# Mutating a helical minibinder against a DUF4402 protein

The target is a DUF4402 domain-containing protein from an Alphaproteobacteria bacterium, and the sequence shown may be just one domain of it.

Target sequence: MNISMKTVLLGSTTLLAIGAVGHHANAATDGVPIQAIILDPVDITQTRSLNFGSLTESGAGGTATVDNADGISVGGGVTSIGGTIQSGGFTVKGSTGRQIDITTPASVALTDGAAHTMAVNTFRLTAPAGGGGANDTGTAASGASIAASLTASTVAGFRLGGVLNVGAGQVAGTYTGSVTVTANYN

Starting binder: QTFEEQFKNSGVTDEEAFYKLMMEAFKEQEQVKLKENAGDPEKVAAIRKKYKASRETTEKEYKALQ

Predicted complex (target, then binder):
């Protein structure tokens, strides 16, 4: 055991000791570790829009679902008639080796601008291979959430799918909107 | 399509939450369209008029259900 002891002789002492042999007073020391960790800011950049393509609706309403492999499935009175069909996509930047949580809101509305809307919900987030798991399917009451690993300072290939709710008698038009995707270190 | 019809088809269970989603969609998409057309005063005026009417219609219909 190495005991690091310093003999402190002095300071200003008014001790009136004549001929005394000096006593070595030892200060006890130990290090208290100090640490700070600085991380790069998390940043998200959109690379792809989530697009449900062109749809028709029979008067009964229904759904269209875009999956993370750019597939579409339709239910009820909805029929897909083509156009651009794709999952949304984004790139995440941050500190390599850190894990992040990525979330969506439960729902967003698309609009034609003329007081007509359709809700998109049941979002699905997917990390690129090796970066984390697929999200849950979510619900209209919840959002999608995944934990993903930053295997590099910039990781591409995150995908966003979801469900479009088409009303019975939905007014024809072009519907647009956006969804806020949030990423935070966990 | 009325507010009520849209709400029923939305998959959202809270009427006030759905109203807020619609109003946020109008606000956000109006700003997107204004930015895209910033150099064209006639289109800017038409965009503002369209979205104003949409917010007013939706608000009137929502209040009628309260």
């Amino acid at each position: 055991m190495n005991i690091s002891m310093k003999t402190v002789l002095l300071g200003s002492t008014t001790l009136l000791a004549i001929g005394a042999v000096g006593h070595h007073a030892n200060a006890a020391t130990d290090g208290v570790p100090i640490q700070a960790i600085i991380l790069d800011p998390v940043d998200i950049t959109q690379t792809r829009s989530l697009n449900f393509g062109s749809l028709t609706e029979s008067g009964a309403g229904g759904t269209a679902t875009v999956d993370n492999a750019d597939g579409i499935s339709v239910g009820g009175g909805v029929t897909s008639i083509g156009g651009t069909i794709q999952s949304g996509g984004f790139t995440v930047k941050g500190s390599t080796g850190r894990q992040i949580d990525i979330t969506t809101p439960a729902s967003v509305a698309l609009t034609d601008g003329a007081a007509h809307t359709m809700a998109v919900n049941t979002f699905r987030l997917t990390a690129p291979a090796g970066g984390g798991g697929a999200n849950d399917t979510g619900t209209a009451a919840s959002g999608a959430s995944i934990a993903a690993s930053l295997t590099a300072s910039t990781v591409a290939g995150f995908r966003l799918g979801g469900v479009l709710n088409v009303g019975a008698g939905q007014v024809a038009g072009t519907y647009t909107g956006s969804v806020t995707v949030t990423a935070n270190y966990n | 399509q009325t507010f009520e019809e849209q709400f029923k088809n939305s998959g959202v269970t809270d009427e006030e939450a759905f109203y807020k989603l619609m109003m946020e969609a109008f606000k956000e998409q109006e700003q997107v369209k204004l930015k895209e057309n910033a150099g064209d005063p006639e289109k800017v005026a038409a965009i503002r008029k369209k979205y104003k009417a949409s917010r007013e219609t939706t608000e009137k219909e929502y209040k009628a259900l309260q």

The site centres on the target's Ser107 to Thr117, where a strand runs through Ala109 and Thr111 into a loop spanning Asp112 to His116. Nearby lie Asn165 to Val171 and Thr176 to Thr180. The binder has 66 residues and three helices.

All structures and outcomes here come from computational prediction, and real binding may differ. Each variant is made from, and compared with, the best design so far, called the template.

## 1. L21G

L21G is predicted to destabilize the complex severely. The binder's Leu21, in helix 2, rests against the target's Ser107, while the glycine variant has no reliable placement. Removing the side chain probably leaves a gap, and glycine's flexibility may also loosen the helix.

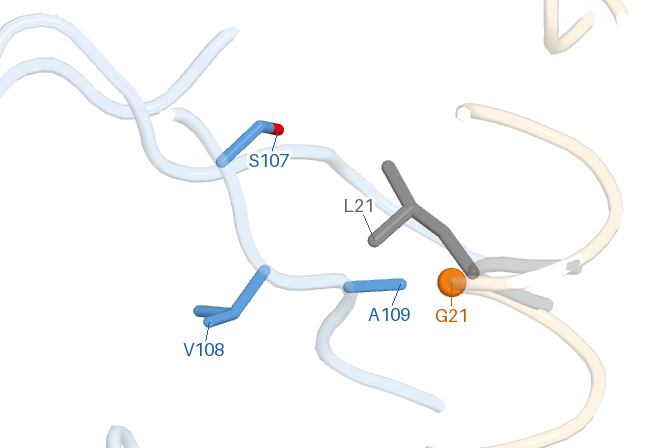
L21G beside the target's Ser107, Val108 and Ala109, with the old side chain gray, the new residue orange and the target blue. Each close-up shows one of several predicted models, with close polar atoms joined by dashes; a bond that most other predictions lack is treated as absent in the text.

## 2. F26R

With F26R, predicted affinity falls sharply. Phe26 in binder helix 2 lies across the target's Thr111, Ala115 and Thr117, and with arginine the docking becomes uncertain. The methyl groups of these target residues likely suit a flat, nonpolar ring better than a flexible, charged chain.

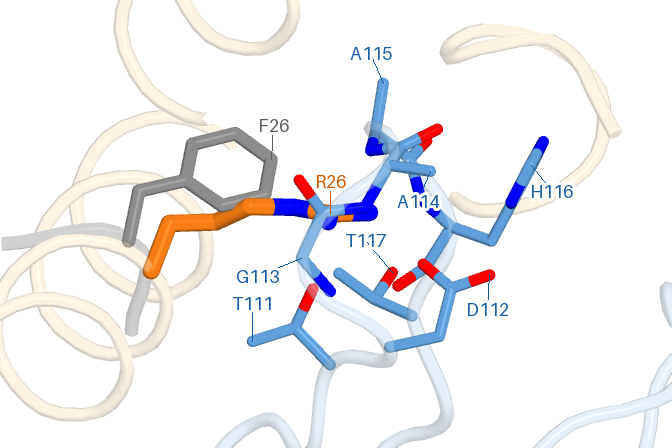
F26R overlaid on the template's pose, near target Thr111, Ala115 and Thr117.

## 3. Q6Y

Q6Y comes out far behind in the prediction. From binder helix 1, Gln6 hydrogen-bonds to the target backbone at Ala115 and Thr117, bonds to the Thr117 side chain, and leans on His116. The tyrosine variant finds no dependable pose, presumably because a rigid ring cannot reproduce the amide's arrangement of donor and acceptor.

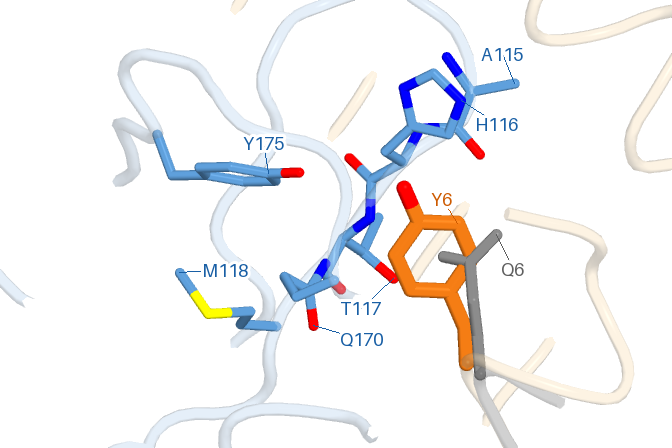
Q6Y overlaid on the template's pose, near target Ala115, His116 and Thr117.

## 4. S54D

The S54D variant is expected to be a much weaker binder. Ser54, in binder helix 3, sits against the target's Ala115 and hydrogen-bonds to the backbone of Gly113 and Ala115. Aspartate leaves the complex poorly defined. It is larger and cannot donate a hydrogen bond, both plausible handicaps so close to a backbone.

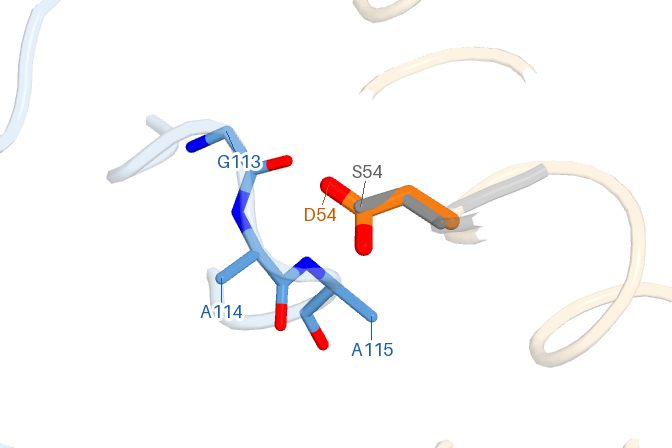
S54D overlaid on the template's pose, beside target Gly113, Ala114 and Ala115.

## 5. A25F

The modelled interface deteriorates badly with A25F. The binder's Ala25, in helix 2, meets the target's Ala109, and no convincing arrangement emerges with phenylalanine. Contact between two alanines implies a close approach that probably leaves no room for a ring.

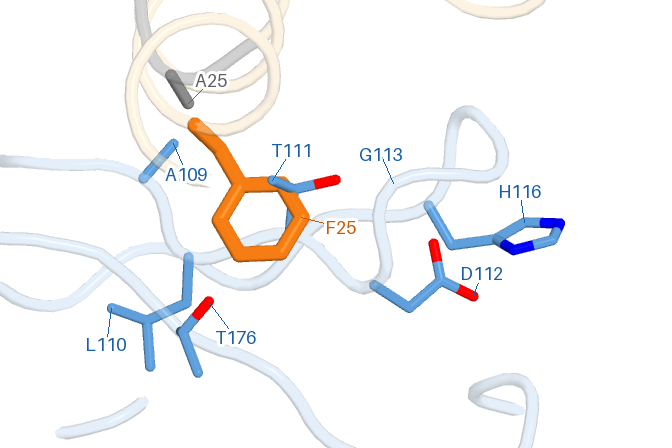
A25F overlaid on the template's pose, near target Ala109, Leu110 and Thr111.

## 6. E15R

E15R comes out ahead in the prediction and becomes the template. Neither glutamate nor arginine at this position in binder helix 2 makes lasting contact with the target, so contacts do not explain the gain. The charge reversal might act within the binder or at longer range.

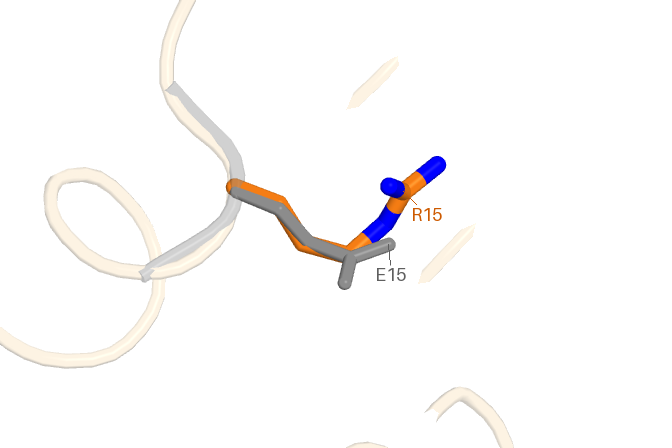
E15R, with no target residue near enough to be drawn.

## 7. Y51E

Predicted affinity drops steeply with Y51E. Tyr51 in binder helix 3 covers the target's Gly113, whereas the glutamate variant cannot be placed with confidence. Glycine leaves its backbone exposed, and a broad ring probably lies against it better than a short polar group does.

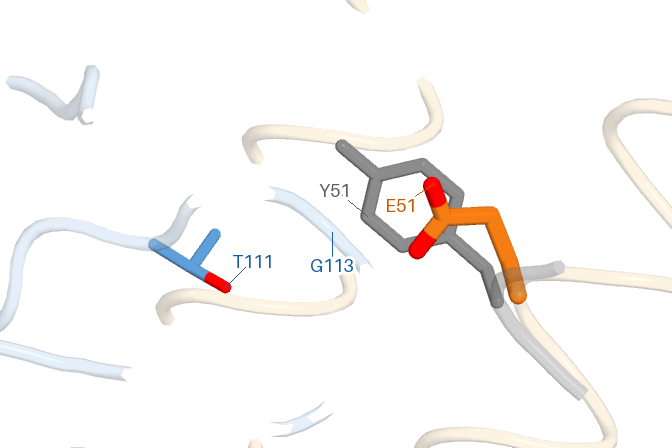
Y51E overlaid on the template's pose, near target Thr111 and Gly113.

## 8. T57Q

T57Q leaves predicted affinity essentially unchanged, so the template keeps threonine. Thr57 in binder helix 3 rests on the target's Ala115, which glutamine only grazes. This contact appears to contribute little.

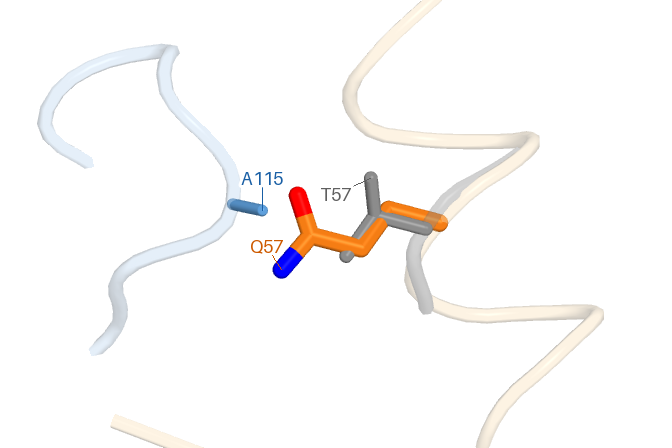
T57Q beside the target's Ala115.

## 9. Y51N

Y51N is predicted to destabilize the complex greatly. Where the binder's tyrosine covers the target's Gly113, asparagine holds no consistent contact. Since this neutral residue fares poorly, as glutamate does, the missing ring is a likelier cause than charge alone.

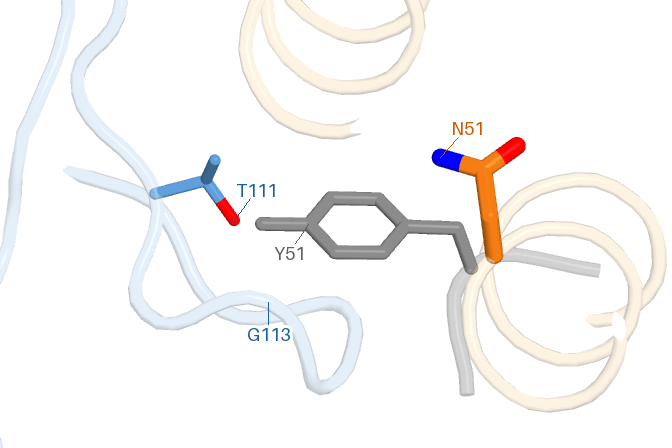
Y51N near the target's Thr111 and Gly113.

## 10. S54W

S54W falls far behind in the prediction. In the current template, the binder's Ser54 nestles against the target's Ala114 and Ala115 while bonding to the backbone of Gly113 and Ala115. Tryptophan yields no trustworthy pose, probably because it removes the hydroxyl and crowds the loop.

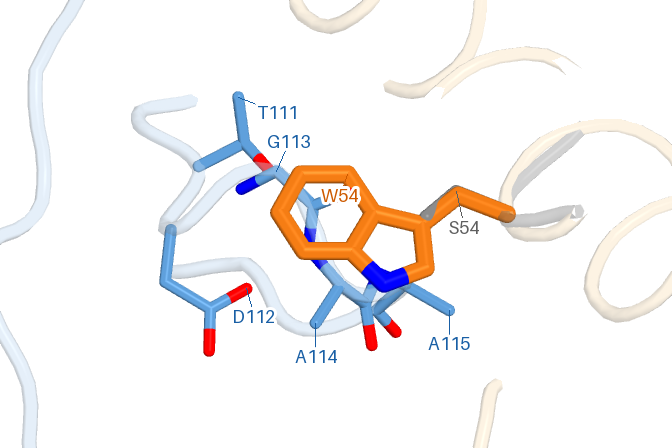
S54W overlaid on the template's pose, beside target Gly113, Ala114 and Ala115.

## 11. E28R

The modelled interface improves with E28R, which joins E15R in the template. Glu28 in binder helix 2 hydrogen-bonds to the target's Ser178, and arginine keeps that partner while also reaching Thr180. Its length and multiple donors seem well suited to spanning these neighbouring hydroxyls.

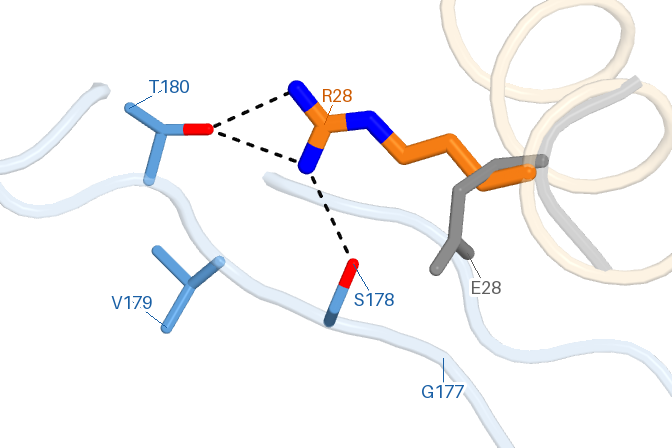
E28R beside the target's Ser178, Val179 and Thr180.

## 12. Q29A

Q29A comes out about level in the prediction and is not carried forward. Gln29 in binder helix 2 lies against the target's Thr111 and hydrogen-bonds to Thr176 and to the backbone of Thr111 and Gly113. Alanine merely brushes Thr111. The lost bonds may add little overall, since polar groups must give up water to form them.

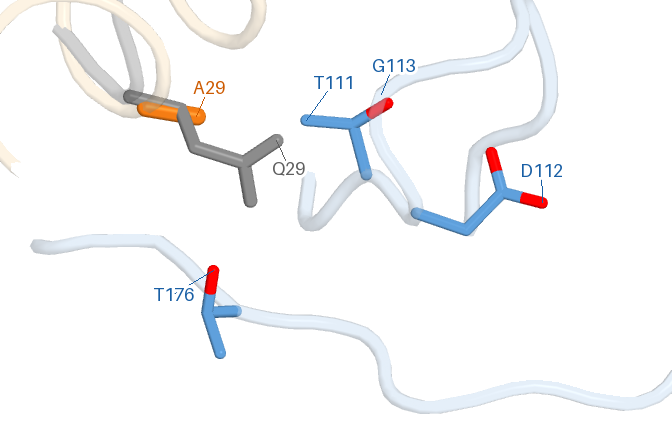
Q29A near the target's Thr111, Gly113 and Thr176.

## 13. L21F

L21F is expected to make a far weaker binder. Leucine's contact with the target's Ser107 gives way to an unresolved binding mode. Together with L21G, this suggests that binder position 21 needs a particular size and shape, with glycine too small and phenylalanine too bulky or rigid.

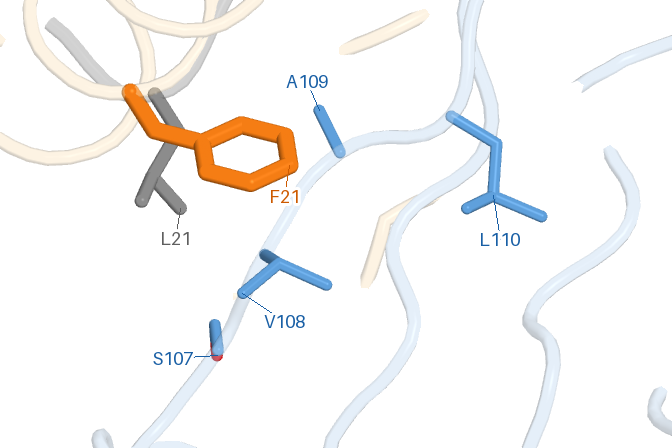
L21F overlaid on the template's pose, near target Ser107, Val108 and Ala109.

## 14. Q29R

With Q29R, predicted affinity falls heavily. The binder's Gln29 fits among the target's Thr111, Gly113 and Thr176, but the arginine variant has no settled position. Because alanine is tolerated, added length or buried charge is a more plausible explanation than the loss of glutamine's bonds.

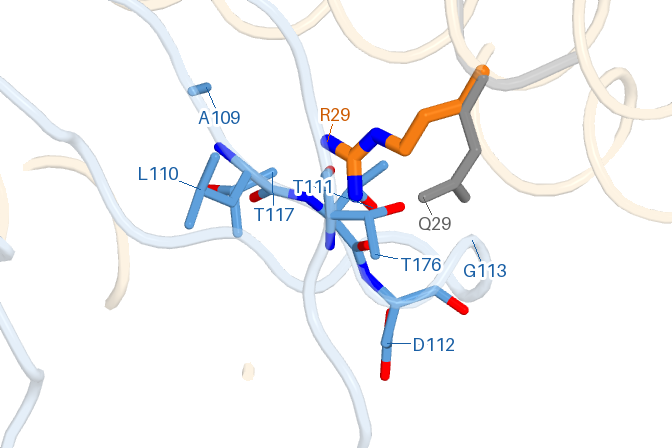
Q29R overlaid on the template's pose, near target Thr111, Gly113 and Thr176.

## 15. V12A

The modelled interface deteriorates greatly with V12A. Val12, in the binder loop between helices 1 and 2, only skims the target's Ser107, and alanine has no persistent contact.

The effects spread further. The binder's Gln1 loses its packing and backbone hydrogen bond with the target's Val171, and the binder's Ser10 backbone no longer bonds to Asn165. New packing of binder Leu21 on Val108 and Ala109, and of binder Gln29 on Thr176, does not compensate. Valine may brace the loop that positions helix 1.

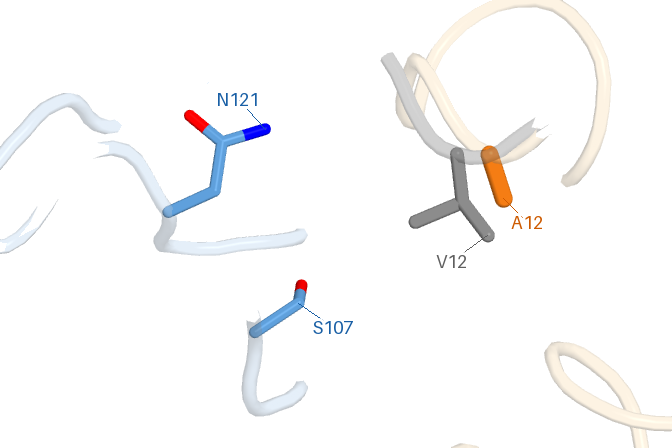
V12A near the target's Ser107 and Asn121.

## 16. N9S

N9S is predicted to stabilize the complex and is added to the template. Asn9 in binder helix 1 presses on the target's Gly167, while serine only lightly touches Asn165 and Gly167. These contacts offer no clear explanation, though a smaller residue may let the helix settle more comfortably.

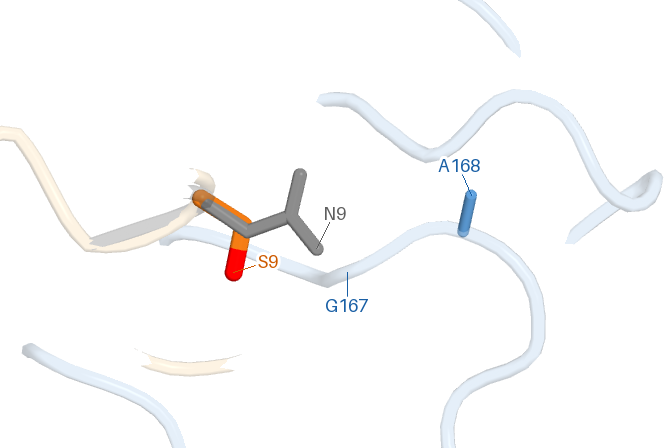
N9S near the target's Gly167 and Ala168.

## 17. M22D

M22D trails the template by a wide margin in the prediction. Met22 in binder helix 2 lies against the target's Thr117, and aspartate leaves the docking in doubt. A short carboxylate probably cannot replace methionine's nonpolar surface and would be costly to bury.

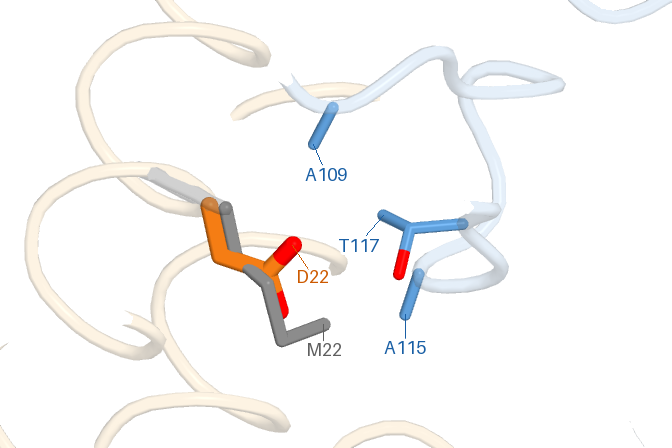
M22D overlaid on the template's pose, near target Ala109, Ala115 and Thr117.

## 18. S54M

The S54M variant is expected to bind much more weakly. Methionine lies along the target's Gly113, Ala114 and Ala115 but lacks serine's hydrogen bonds to their backbone. The binder's Lys50 gains a bond to the Gly113 backbone, yet binder Ala25, Tyr51 and Thr57 lose their packing on Thr111, Gly113 and Ala115, respectively. As with aspartate and tryptophan, the loop appears to need something smaller, ideally with a hydroxyl.

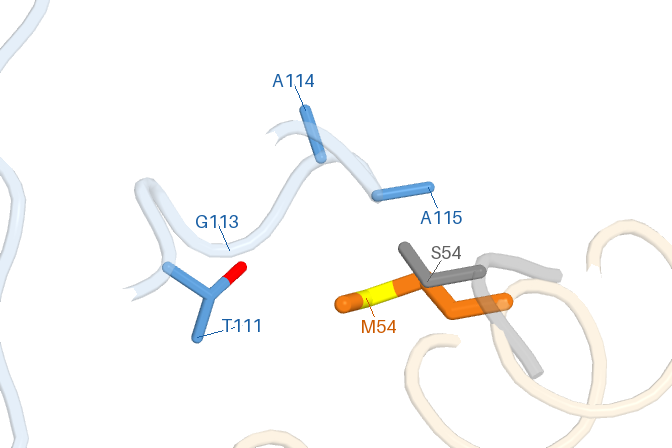
S54M beside the target's Gly113, Ala114 and Ala115.

## What the target wants from a binder

The best design is N9S/E15R/E28R. It comes out far ahead of the start in the prediction, with a confidently modelled interface.

Final sequence: QTFEEQFKSSGVTDREAFYKLMMEAFKRQEQVKLKENAGDPEKVAAIRKKYKASRETTEKEYKALQ

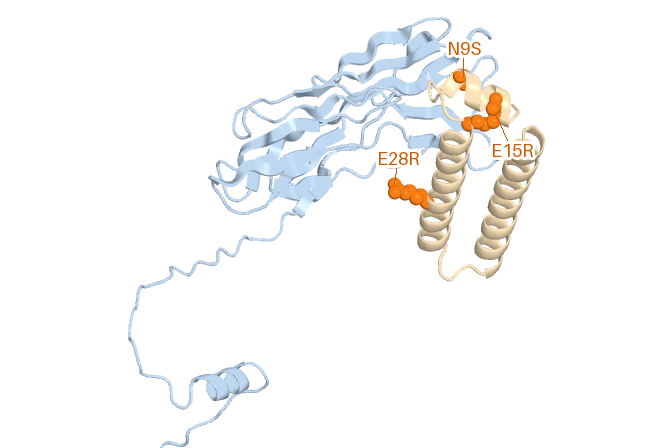
The final complex, with the target pale blue, the binder pale orange and the side chains that differ from the start as orange spheres.

Along the target's Ser107 to Thr117, the predictions favor closely fitted nonpolar side chains from helix 2: medium-sized Leu21, flexible Met22, small Ala25 and aromatic Phe26. At the target's Gly113 to Ala115 loop, they favor the ring of Tyr51 and the small hydroxyl of Ser54. The amide of binder Gln6 adds hydrogen bonds to the backbone at Ala115 and Thr117, and Val12 appears to support the interface indirectly.

Around this core, the predictions prefer arginine at binder position 28, reaching the target's Ser178 and Thr180. They also prefer serine at 9 and arginine at 15, for less clear reasons. Position 29 tolerates alanine, and position 57 tolerates glutamine.

The changes they disfavor are added bulk at binder positions 6, 21, 25, 29 and 54, trimming at 12 and 21, and charged or small polar replacements for Met22, Phe26 and Tyr51.